# Mutations in a nanobody designed against octopine-binding protein

A binder for this site on the octopine-binding periplasmic protein of Rhizobium radiobacter faces a mixed chemical problem. Glutamates and lysines lie among small and branched nonpolar side chains, beside exposed stretches of backbone. Covering the nonpolar surface is generally favorable, but polar groups that lose their water in the process need new partners.

Target sequence: QEKSITIATEGGYAPWNFSGPGGKLDGFEIDLANALCEKMKAKCQIVAQNWDGIMPSLTGKKYDAIMAAMSVTPKRQEVIGFSIPYAAGINGFAVMGDSKLAEMPGLGETYSLDSQADAAKKAIADISSFLNGTTVGVQGSTTASTFLDKYFKGSVDIKEYKSVEEHNLDLTSGRLDAVLANATVLAAAIEKPEMKGAKLVGPLFSGGEFGVVAVGLRKEDTALKADFDAAIKAASEDGTIKTLSLKWFKVDVTPQ

Starting nanobody (VHH): EVQLLESGGGLVQPGGSLRLSCAASGFTFSSYYMSWVRQAPGKGPEWVSGINGNGGSTYYARSVKGRFTISRDNSKNTLYLQMNSLRAEDTAVYYCARVLLFFPSPSGLNYIDYRGQGTLVTVSS

Predicted starting complex, target first:
């Protein structure tokens, strides 16, 4: 018998997950979810859920799994369980190109907060000094908001938003000096007409508070976790995840 | 099938100007970040400038910032580099490059998946 699985995503985080024409969910995680469900021999339904309710609705059994670019963090692990990872993200700042902040130090550098901790902290200190007194937007309840709170609370005014789209709108309207988010998400947004003229600046960060990306699951659903783990392992080994990563991001976001 | 064809190089005096062009074909030009890379005699390749898909985000190496302007015309599938206030150290073969990522920076040399044949720029008295 084919099992039935309902998978939640946000639908507002292109190119990972988004709503296309007619409200149809699309993106890297929709394609990946369908591929994993085929490997699990499961009938899957993918549904949209706002970010701020996505974990409570999982524990409330509205659906069985989350695939929404959700990083594994200790705080989230107190509430839900996770599969093995299927991706890792890179994170950075964006500003308007005519801003003085376009000169942010570190352009082109990439730092792992895990393997390059000292260099990363020096870069963060330089950026914190550079951004002193500015207003920086971030999506609330994200690893990006945790990162800003940890390293920038003493130097910048942090404004939290319910969605990336909302902080991007305030960036382009002049209500924010900068935003911090996943760099692939910011890069995709910058290609849209409404964000033309914004640009990624400074270095990119991975690891540490940003973690890796995995399927969110109820802690008691150990059989389902095993099914997802096996499917993710198979999709990694046969090149499915890499193929989808290159399709949607033009970069390999798979965990190293 | 991907083609990048540079033109506009030549001999110019210090302080002069040149405009390089790169005609692109065989791919959806507007979907890709593009870069200019140069290679001076006896030196390794050097990233010069980069631009995002819609042309709104531009990036420059410190050595050329304020003197060079990158642009693109997606309706003509053409990338440009306007070079002003040229110096002897700008002498190099300039390559148009398609970038696999959104990293239009010095570390982005490893993300170039296609580049053209190059056009020689010589800055000399």
């Amino acid at each position: 018998q084919e099992k039935s699985i309902t998978i939640a995503t946000e639908g507002g985080y292109a190119p990972w997950n988004f709503s296309g024409p007619g409200g149809k969910l699309d993106g890297f995680e929709i394609d990946l979810a369908n591929a994993l469900c085929e490997k699990m021999k499961a009938k899957c339904q993918i549904v949209a859920q706002n970010w701020d309710g996505i974990m409570p609705s999982l524990t409330g059994k509205k659906y069985d799994a989350i695939m929404a670019a959700m990083s594994v963090t200790p705080k989230r692990q107190e509430v839900i369980g996770f599969s093995i990872p299927y991706a890792a993200g890179i994170n950075g700042f964006a500003v308007m190109g005519d801003s003085k902040l376009a000169e942010m130090p570190g352009l082109g550098e990439t730092y792992s907060l895990d393997s390059q901790a000292d260099a990363a902290k020096k870069a963060i200190a330089d950026i914190s000094s550079f951004l002193n007194g500015t207003t920086v937007g971030v999506q609330g309840s994200t690893t990006a908001s945790t990162f800003l709170d940890k390293y920038f609370k003493g130097s910048v005014d942090i404004k939290e938003y319910k969605s990336v789209e909302e902080h991007n709108l305030d960036l382009t309207s002049g209500r924010l000096d900068a935003v911090l988010a996943n760099a692939t998400v910011l890069a995709a947004a910058i290609e849209k007409p409404e964000m033309k003229g914004a640009k990624l600046v400074g270095p990119l960060f991975s690891g540490g508070e940003f973690g890796v990306v995995a399927v969110g699951l109820r802690k008691e659903d150990t059989a389902l976790k095993a099914d997802f783990d096996a499917a993710i392992k198979a999709a990694s080994e046969d090149g499915t995840i890499k193929t989808l990563s290159l399709k949607w991001f033009k970069v390999d976001v798979t965990p190293q | 099938e991907v083609q990048l064809l540079e033109s506009g190089g030549g001999l110019v005096q210090p302080g002069g100007s040149l405009r390089l062009s790169c005609a692109a074909s065989g791919f959806t030009f507007s979907s890709y970040y593009m870069s200019w890379v140069r290679q001076a005699p006896g030196k390794g390749p050097e990233w010069v400038s980069g631009i995002n898909g819609n042309g709104g985000s531009t990036y420059y190496a410190r050595s050329v910032k304020g003197r060079f302007t990158i642009s693109r015309d997606n309706s003509k599938n053409t990338l440009y580099l306007q070079m002003n206030s040229l110096r002897a150290e700008d002498t190099a073969v300039y390559y148009c490059a398609r970038v696999l990522l959104f990293f239009p920076s010095p570390s982005g040399l490893n993300y170039i998946d296609y580049r053209g044949q190059g056009t020689l720029v010589t800055v000399s008295s």

Nothing here is measured in a laboratory: the structures are computed, and each effect is judged from the predicted interface. Residues are numbered sequentially along each chain, not by an antibody scheme. Each mutant is made from and compared with the template, meaning the best design so far.

In the starting model, the binder's CDR2 loop hydrogen bonds to target E191 and to the backbone of target I190, A198 and L200. In CDR3, binder F102 and F103 cover a largely nonpolar patch formed by target I90, A183, T184, A187, L200 and L204. Binder Y32 in CDR1 rests against target K250, and binder K65 in the framework forms a salt bridge with target E103.

## N52T, Y59F and F103L

Combining N52T and Y59F in CDR2 with F103L in CDR3 is predicted to weaken binding greatly. In the template, binder N52 hydrogen bonds to target E191, binder Y59 bonds to the backbone of target L200, and binder F103 lies against target I90 and L204. The mutations shorten the first side chain's polar reach, remove the second's hydroxyl and replace the third's ring with a smaller branched group. The mutant cannot be placed reliably on the target, and this comparison does not separate the three effects.

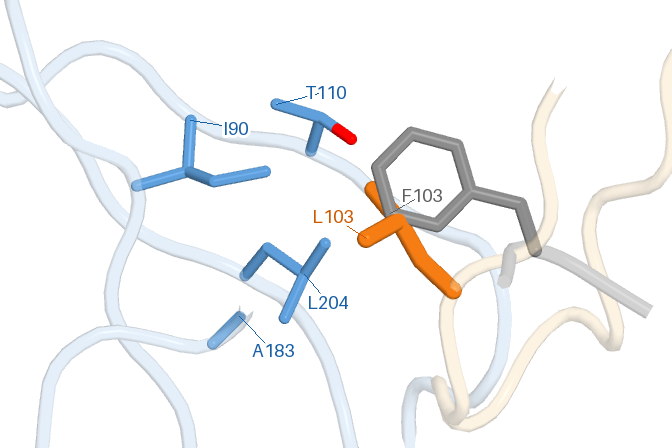
F103L near target I90, T110, A183 and L204, with the mutant laid onto the template's pose; the old side chain is gray, the new one orange and target residues blue. Here and below, any dashes link polar atoms that lie close in one sampled model; the description keeps to bonds found in a majority of the models.

## G53L, G56Q and S57T

The CDR2 mutant carrying G53L, G56Q and S57T ranks far worse than the template. Originally, the backbone of binder G53 bonds to target E191, binder G56 grazes target K196 and G197, and binder S57 bonds to the backbone of target A198. No dependable binding geometry emerges for the mutant. All three mutations add bulk, and two remove glycines, which permit unusual backbone angles, so crowding or distortion of the loop is a plausible cause.

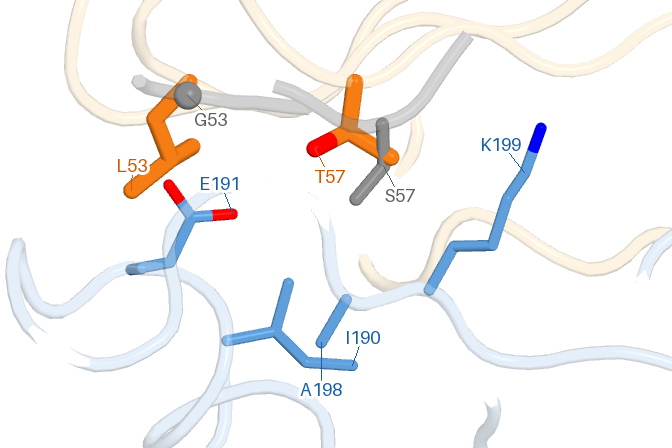
S57T and G53L with target I190, E191, A198 and K199.

## Y59F

On its own, Y59F is predicted to bind much worse. The template's tyrosine lies against target L107 and K199 and hydrogen bonds to the backbone of target L200, in a strand. Phenylalanine retains the ring and lacks only the hydroxyl, yet the mutant has no convincing placement. This suggests that the hydroxyl helps fix CDR2 against the strand, and it shows that one of the first mutant's three mutations is enough for a large predicted loss.

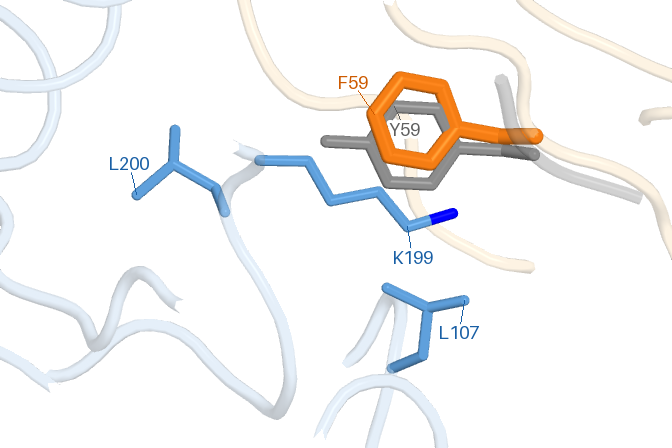
Y59F with target L107, K199 and L200.

## N52W

With N52W, the design comes out far behind in the prediction. Binder N52 both touches target E191 and hydrogen bonds to it, a good use of a small amide beside a carboxylate. Tryptophan can also donate a hydrogen bond, but from a large, rigid ring that probably does not fit the same space. The modelled complex is too uncertain to show new contacts.

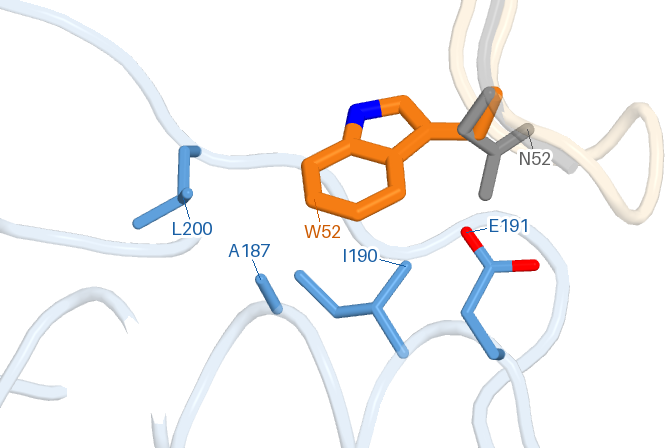
N52W, with the mutant laid onto the template's pose, near target A187, I190, E191 and L200.

## N54D

N54D in CDR2 is predicted to weaken binding sharply. The side chain of binder N54 hydrogen bonds to the backbone of target I190 and E191 at the end of a helix. Aspartate has nearly the same shape, but it cannot donate to backbone carbonyls and brings a negative charge close to target E191. Either change could explain why the mutant finds no well-defined position.

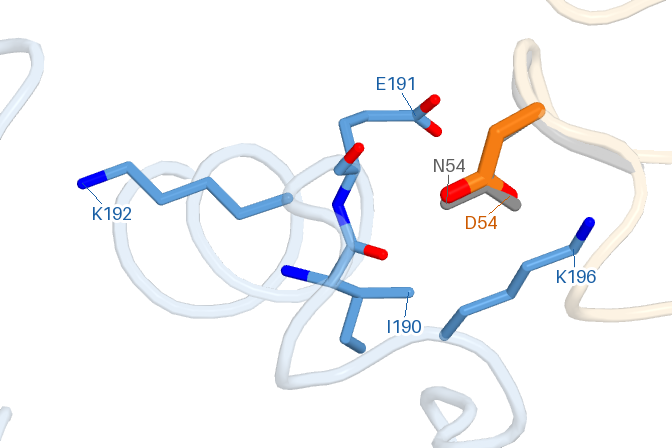
N54D, with the mutant laid onto the template's pose, near target I190, E191, K192 and K196.

## S31D, Y33H and L101G

Together, S31D and Y33H in CDR1 and L101G in CDR3 are predicted to strengthen binding, and this mutant becomes the template. Binder position 101 exchanges leucine's contact with target V251 for a hydrogen bond between its own backbone and that of target K250. Binder D31 only brushes target K250, as serine did, so no salt bridge is evident, and binder H33 only brushes target E191.

Elsewhere, binder L100 gains contact with target K250 and binder F103 with target G108, while binder F102 leaves target A187. Glycine may let CDR3 settle differently against the target, although the gain cannot be assigned to any one mutation.

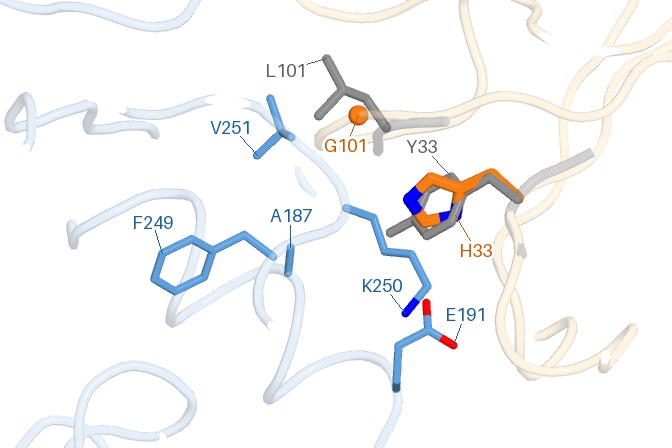
L101G and Y33H with target A187, E191, F249, K250 and V251.

## D31S, V99A and G101L

The reversions D31S and G101L, combined with V99A in CDR3, rank far worse than the new template. Binder L101 again touches target V251 in place of the backbone bond to target K250, and binder F103 loses contact with target L107 and G108. Binder H33 gains a hydrogen bond to target E191, which evidently does not compensate. Neither valine nor alanine at binder position 99 makes a persistent target contact, so any effect there is probably indirect, perhaps through support of the loop.

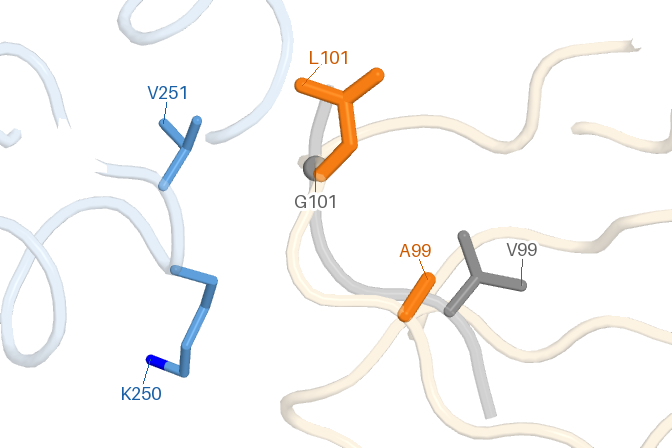
G101L and V99A with target K250 and V251.

## V99A, G101L and G108F

A mutant with V99A, G101L and G108F, all in the binder's CDR3, is predicted to bind worse. Leucine again trades the bond to target K250 for contact with target V251. In the template, binder G108 shares a backbone hydrogen bond with target G108, which happens to have the same number; the new phenylalanine merely skims that residue. Binder F102 also loses target L204 and V251, and binder F103 loses target G108. The pattern suggests a less well seated CDR3, but since this mutant and the previous one share both V99A and G101L, neither mutation is isolated.

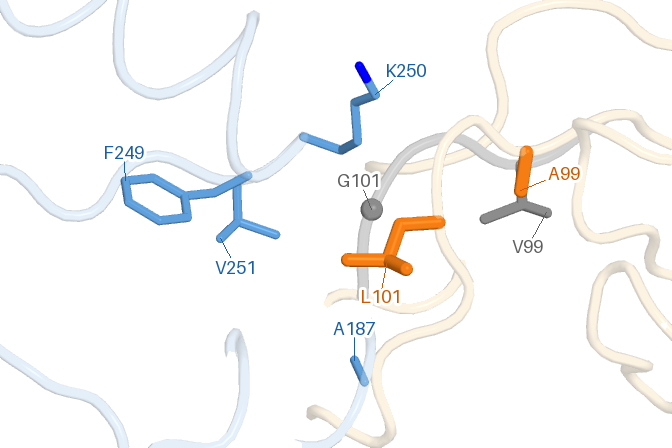
G101L and V99A, with the template laid onto the mutant's pose, near target A187, F249, K250 and V251.

## Y59K

Y59K puts the design far behind the template in the prediction. It removes both the ring that lies against target L107 and K199 and the hydroxyl that bonds to the backbone of target L200. A flexible, positive side chain next to target K199 may also be repelled. This remains an inference, because the mutant's position on the target is unresolved.

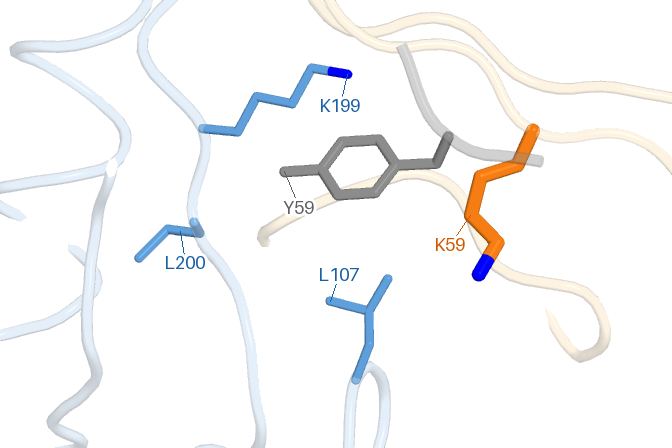
Y59K with target L107, K199 and L200.

## Y59F in the S31D, Y33H, L101G background

Applied to the current template, Y59F ranks worse, a smaller setback than it causes in the starting design. Here the modelled ring stays against target L107 and K199, while the hydrogen bond to target L200 disappears. Binder F103 also loses contact with target G108. With the ring's contacts preserved, the result points more directly to a contribution from the hydroxyl.

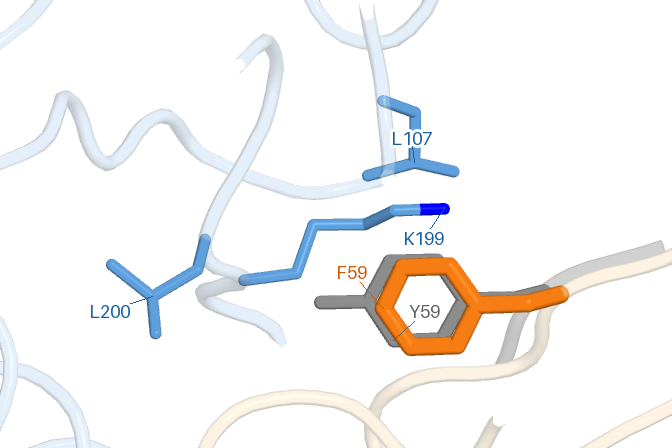
Y59F beside target L107, K199 and L200.

## N54R

Much weaker binding is predicted for N54R. Binder R54 still touches target E191 and bonds to it through its own backbone, but the side-chain bonds to the backbone of target I190 and E191 are gone, as is the contact with target K196. Binder L100 also loses target K250. Although arginine's charge complements glutamate, its donor groups probably extend too far to serve the helix end that asparagine reaches.

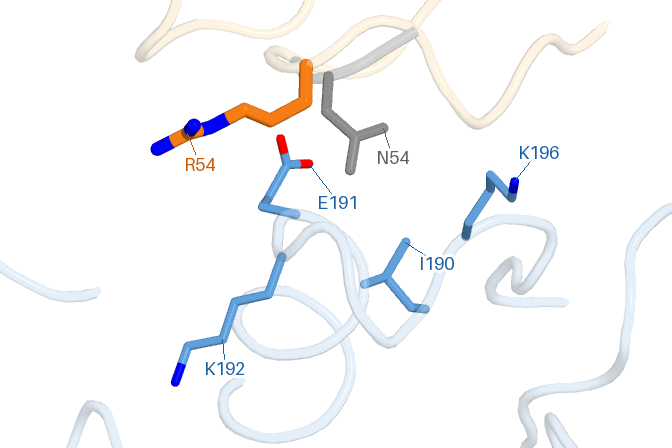
N54R with target I190, E191, K192 and K196.

## G101L, F103I and P106S

The CDR3 combination of G101L, F103I and P106S comes out far behind in the prediction. In the template, binder G101 bonds to the backbone of target K250, binder F103 covers target L107, G108, L200 and L204, and binder P106 has no lasting target contact. The mutant yields no trustworthy arrangement of the complex. Added bulk at 101, a lost aromatic surface at 103 and a looser backbone at 106 could each contribute.

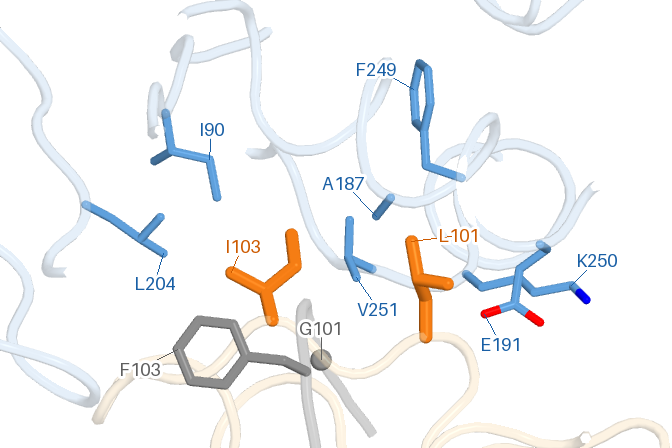
F103I and G101L with target I90, A187, E191, L204, F249, K250 and V251.

## N54D in the S31D, Y33H, L101G background

On the current template, N54D again ranks far worse. Binder N54 makes the same bonds to the backbone of target I190 and E191 as in the starting design, and aspartate again leaves the complex poorly defined. Since both an acidic and a basic replacement fare badly, the likely requirement is a short, neutral hydrogen-bond donor.

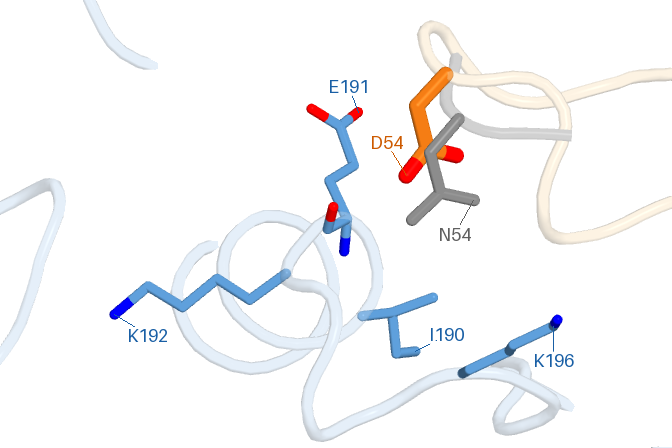
N54D beside target I190, E191, K192 and K196.

## Y59N

Y59N is predicted to weaken binding. Binder N59 forms a hydrogen bond to target K199, but gives up tyrosine's packing against target L107 and K199 and its bond to target L200. Binder S57 loses its bond to target A198 and binder F103 its contact with target G108, while binder P106 gains contact with target L107. Like phenylalanine and lysine, asparagine appears unable to supply tyrosine's combination of a flat surface and a distant hydroxyl.

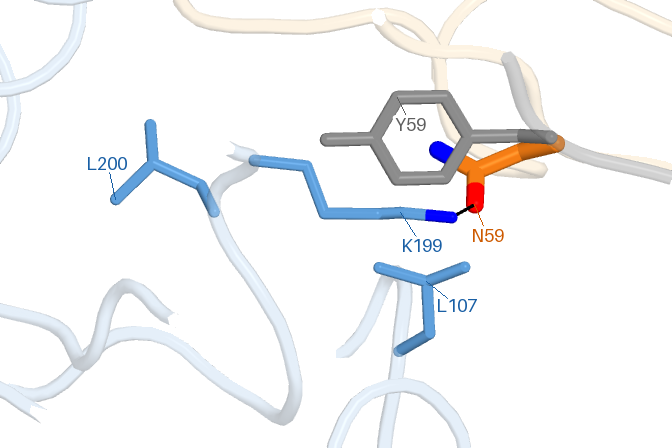
Y59N with target L107, K199 and L200.

## Y32L

The CDR1 mutation Y32L is predicted to bind better and is carried forward. Binder Y32 rests against target K250, whereas leucine makes no consistent target contact. Binder L100 and G101 also lose their interactions with target K250, and binder F102 leaves target L204. In exchange, binder H33 settles against target E191, the backbone of binder N54 bonds to target K196, and binder F102 regains target A187.

The leucine's own contacts do not explain the gain. One possibility is that releasing target K250 lets the binder sit better against the helix bearing target A187 and E191.

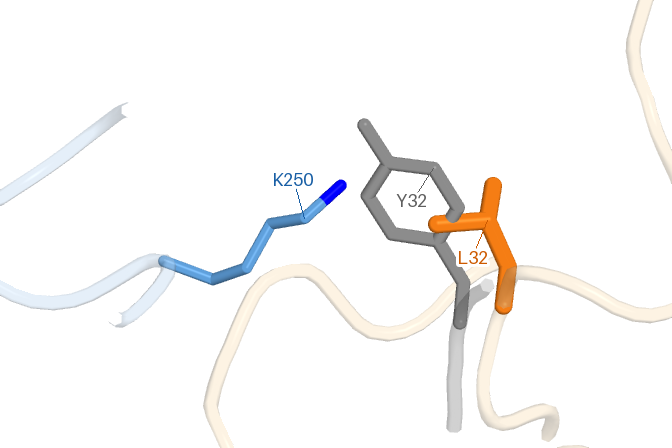
Y32L with target K250.

## The design with S31D, Y32L, Y33H and L101G

The best design overall carries S31D, Y32L, Y33H and L101G. It ranks far better than the starting nanobody, and its interface is predicted with confidence.

Final sequence: EVQLLESGGGLVQPGGSLRLSCAASGFTFSDLHMSWVRQAPGKGPEWVSGINGNGGSTYYARSVKGRFTISRDNSKNTLYLQMNSLRAEDTAVYYCARVLGFFPSPSGLNYIDYRGQGTLVTVSS

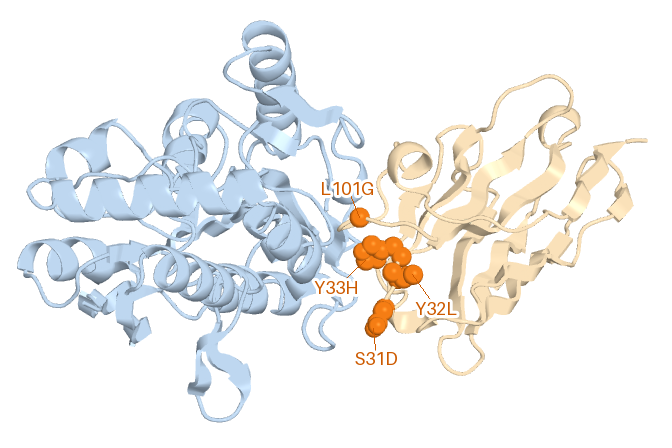
The whole final complex, with the target pale blue, the binder pale orange and the side chains that differ from the start as orange spheres.

## What the target wants from a binder

The predictions favor a CDR2 that matches the target's polar groups closely. Binder positions 52 and 54 suit small, neutral amides, which bond to target E191 and the adjacent helix backbone. Binder position 59 suits tyrosine, with its ring against target L107 and K199 and its hydroxyl at the backbone of target L200. Tryptophan at 52, aspartate or arginine at 54, and phenylalanine, lysine or asparagine at 59 are all disfavored. Small residues at binder positions 53, 56 and 57 are also preferred, though these are tested only as a group.

In the final model, CDR3 provides the nonpolar cover: binder F102 lies over target A183, T184, A187, L200 and V251, binder F103 meets target L200, and binder P106 meets target L107 and G108. Aliphatic replacements for binder F103 occur only in combinations, both of which rank far worse. Binder F102 and binder K65, which pairs with target E103, are never mutated, so their roles rest on modelled contacts alone.

The predictions also favor binder D31, H33 and G101 as a set, and every combination that restores leucine at 101 falls behind. In that background, leucine is preferred to tyrosine at binder position 32. Contact with target K250 appears dispensable, whereas the best-ranked design keeps its hydrogen bonds around target E191 and along the target strand from A198 to L200, with aromatic cover on the neighboring nonpolar patch.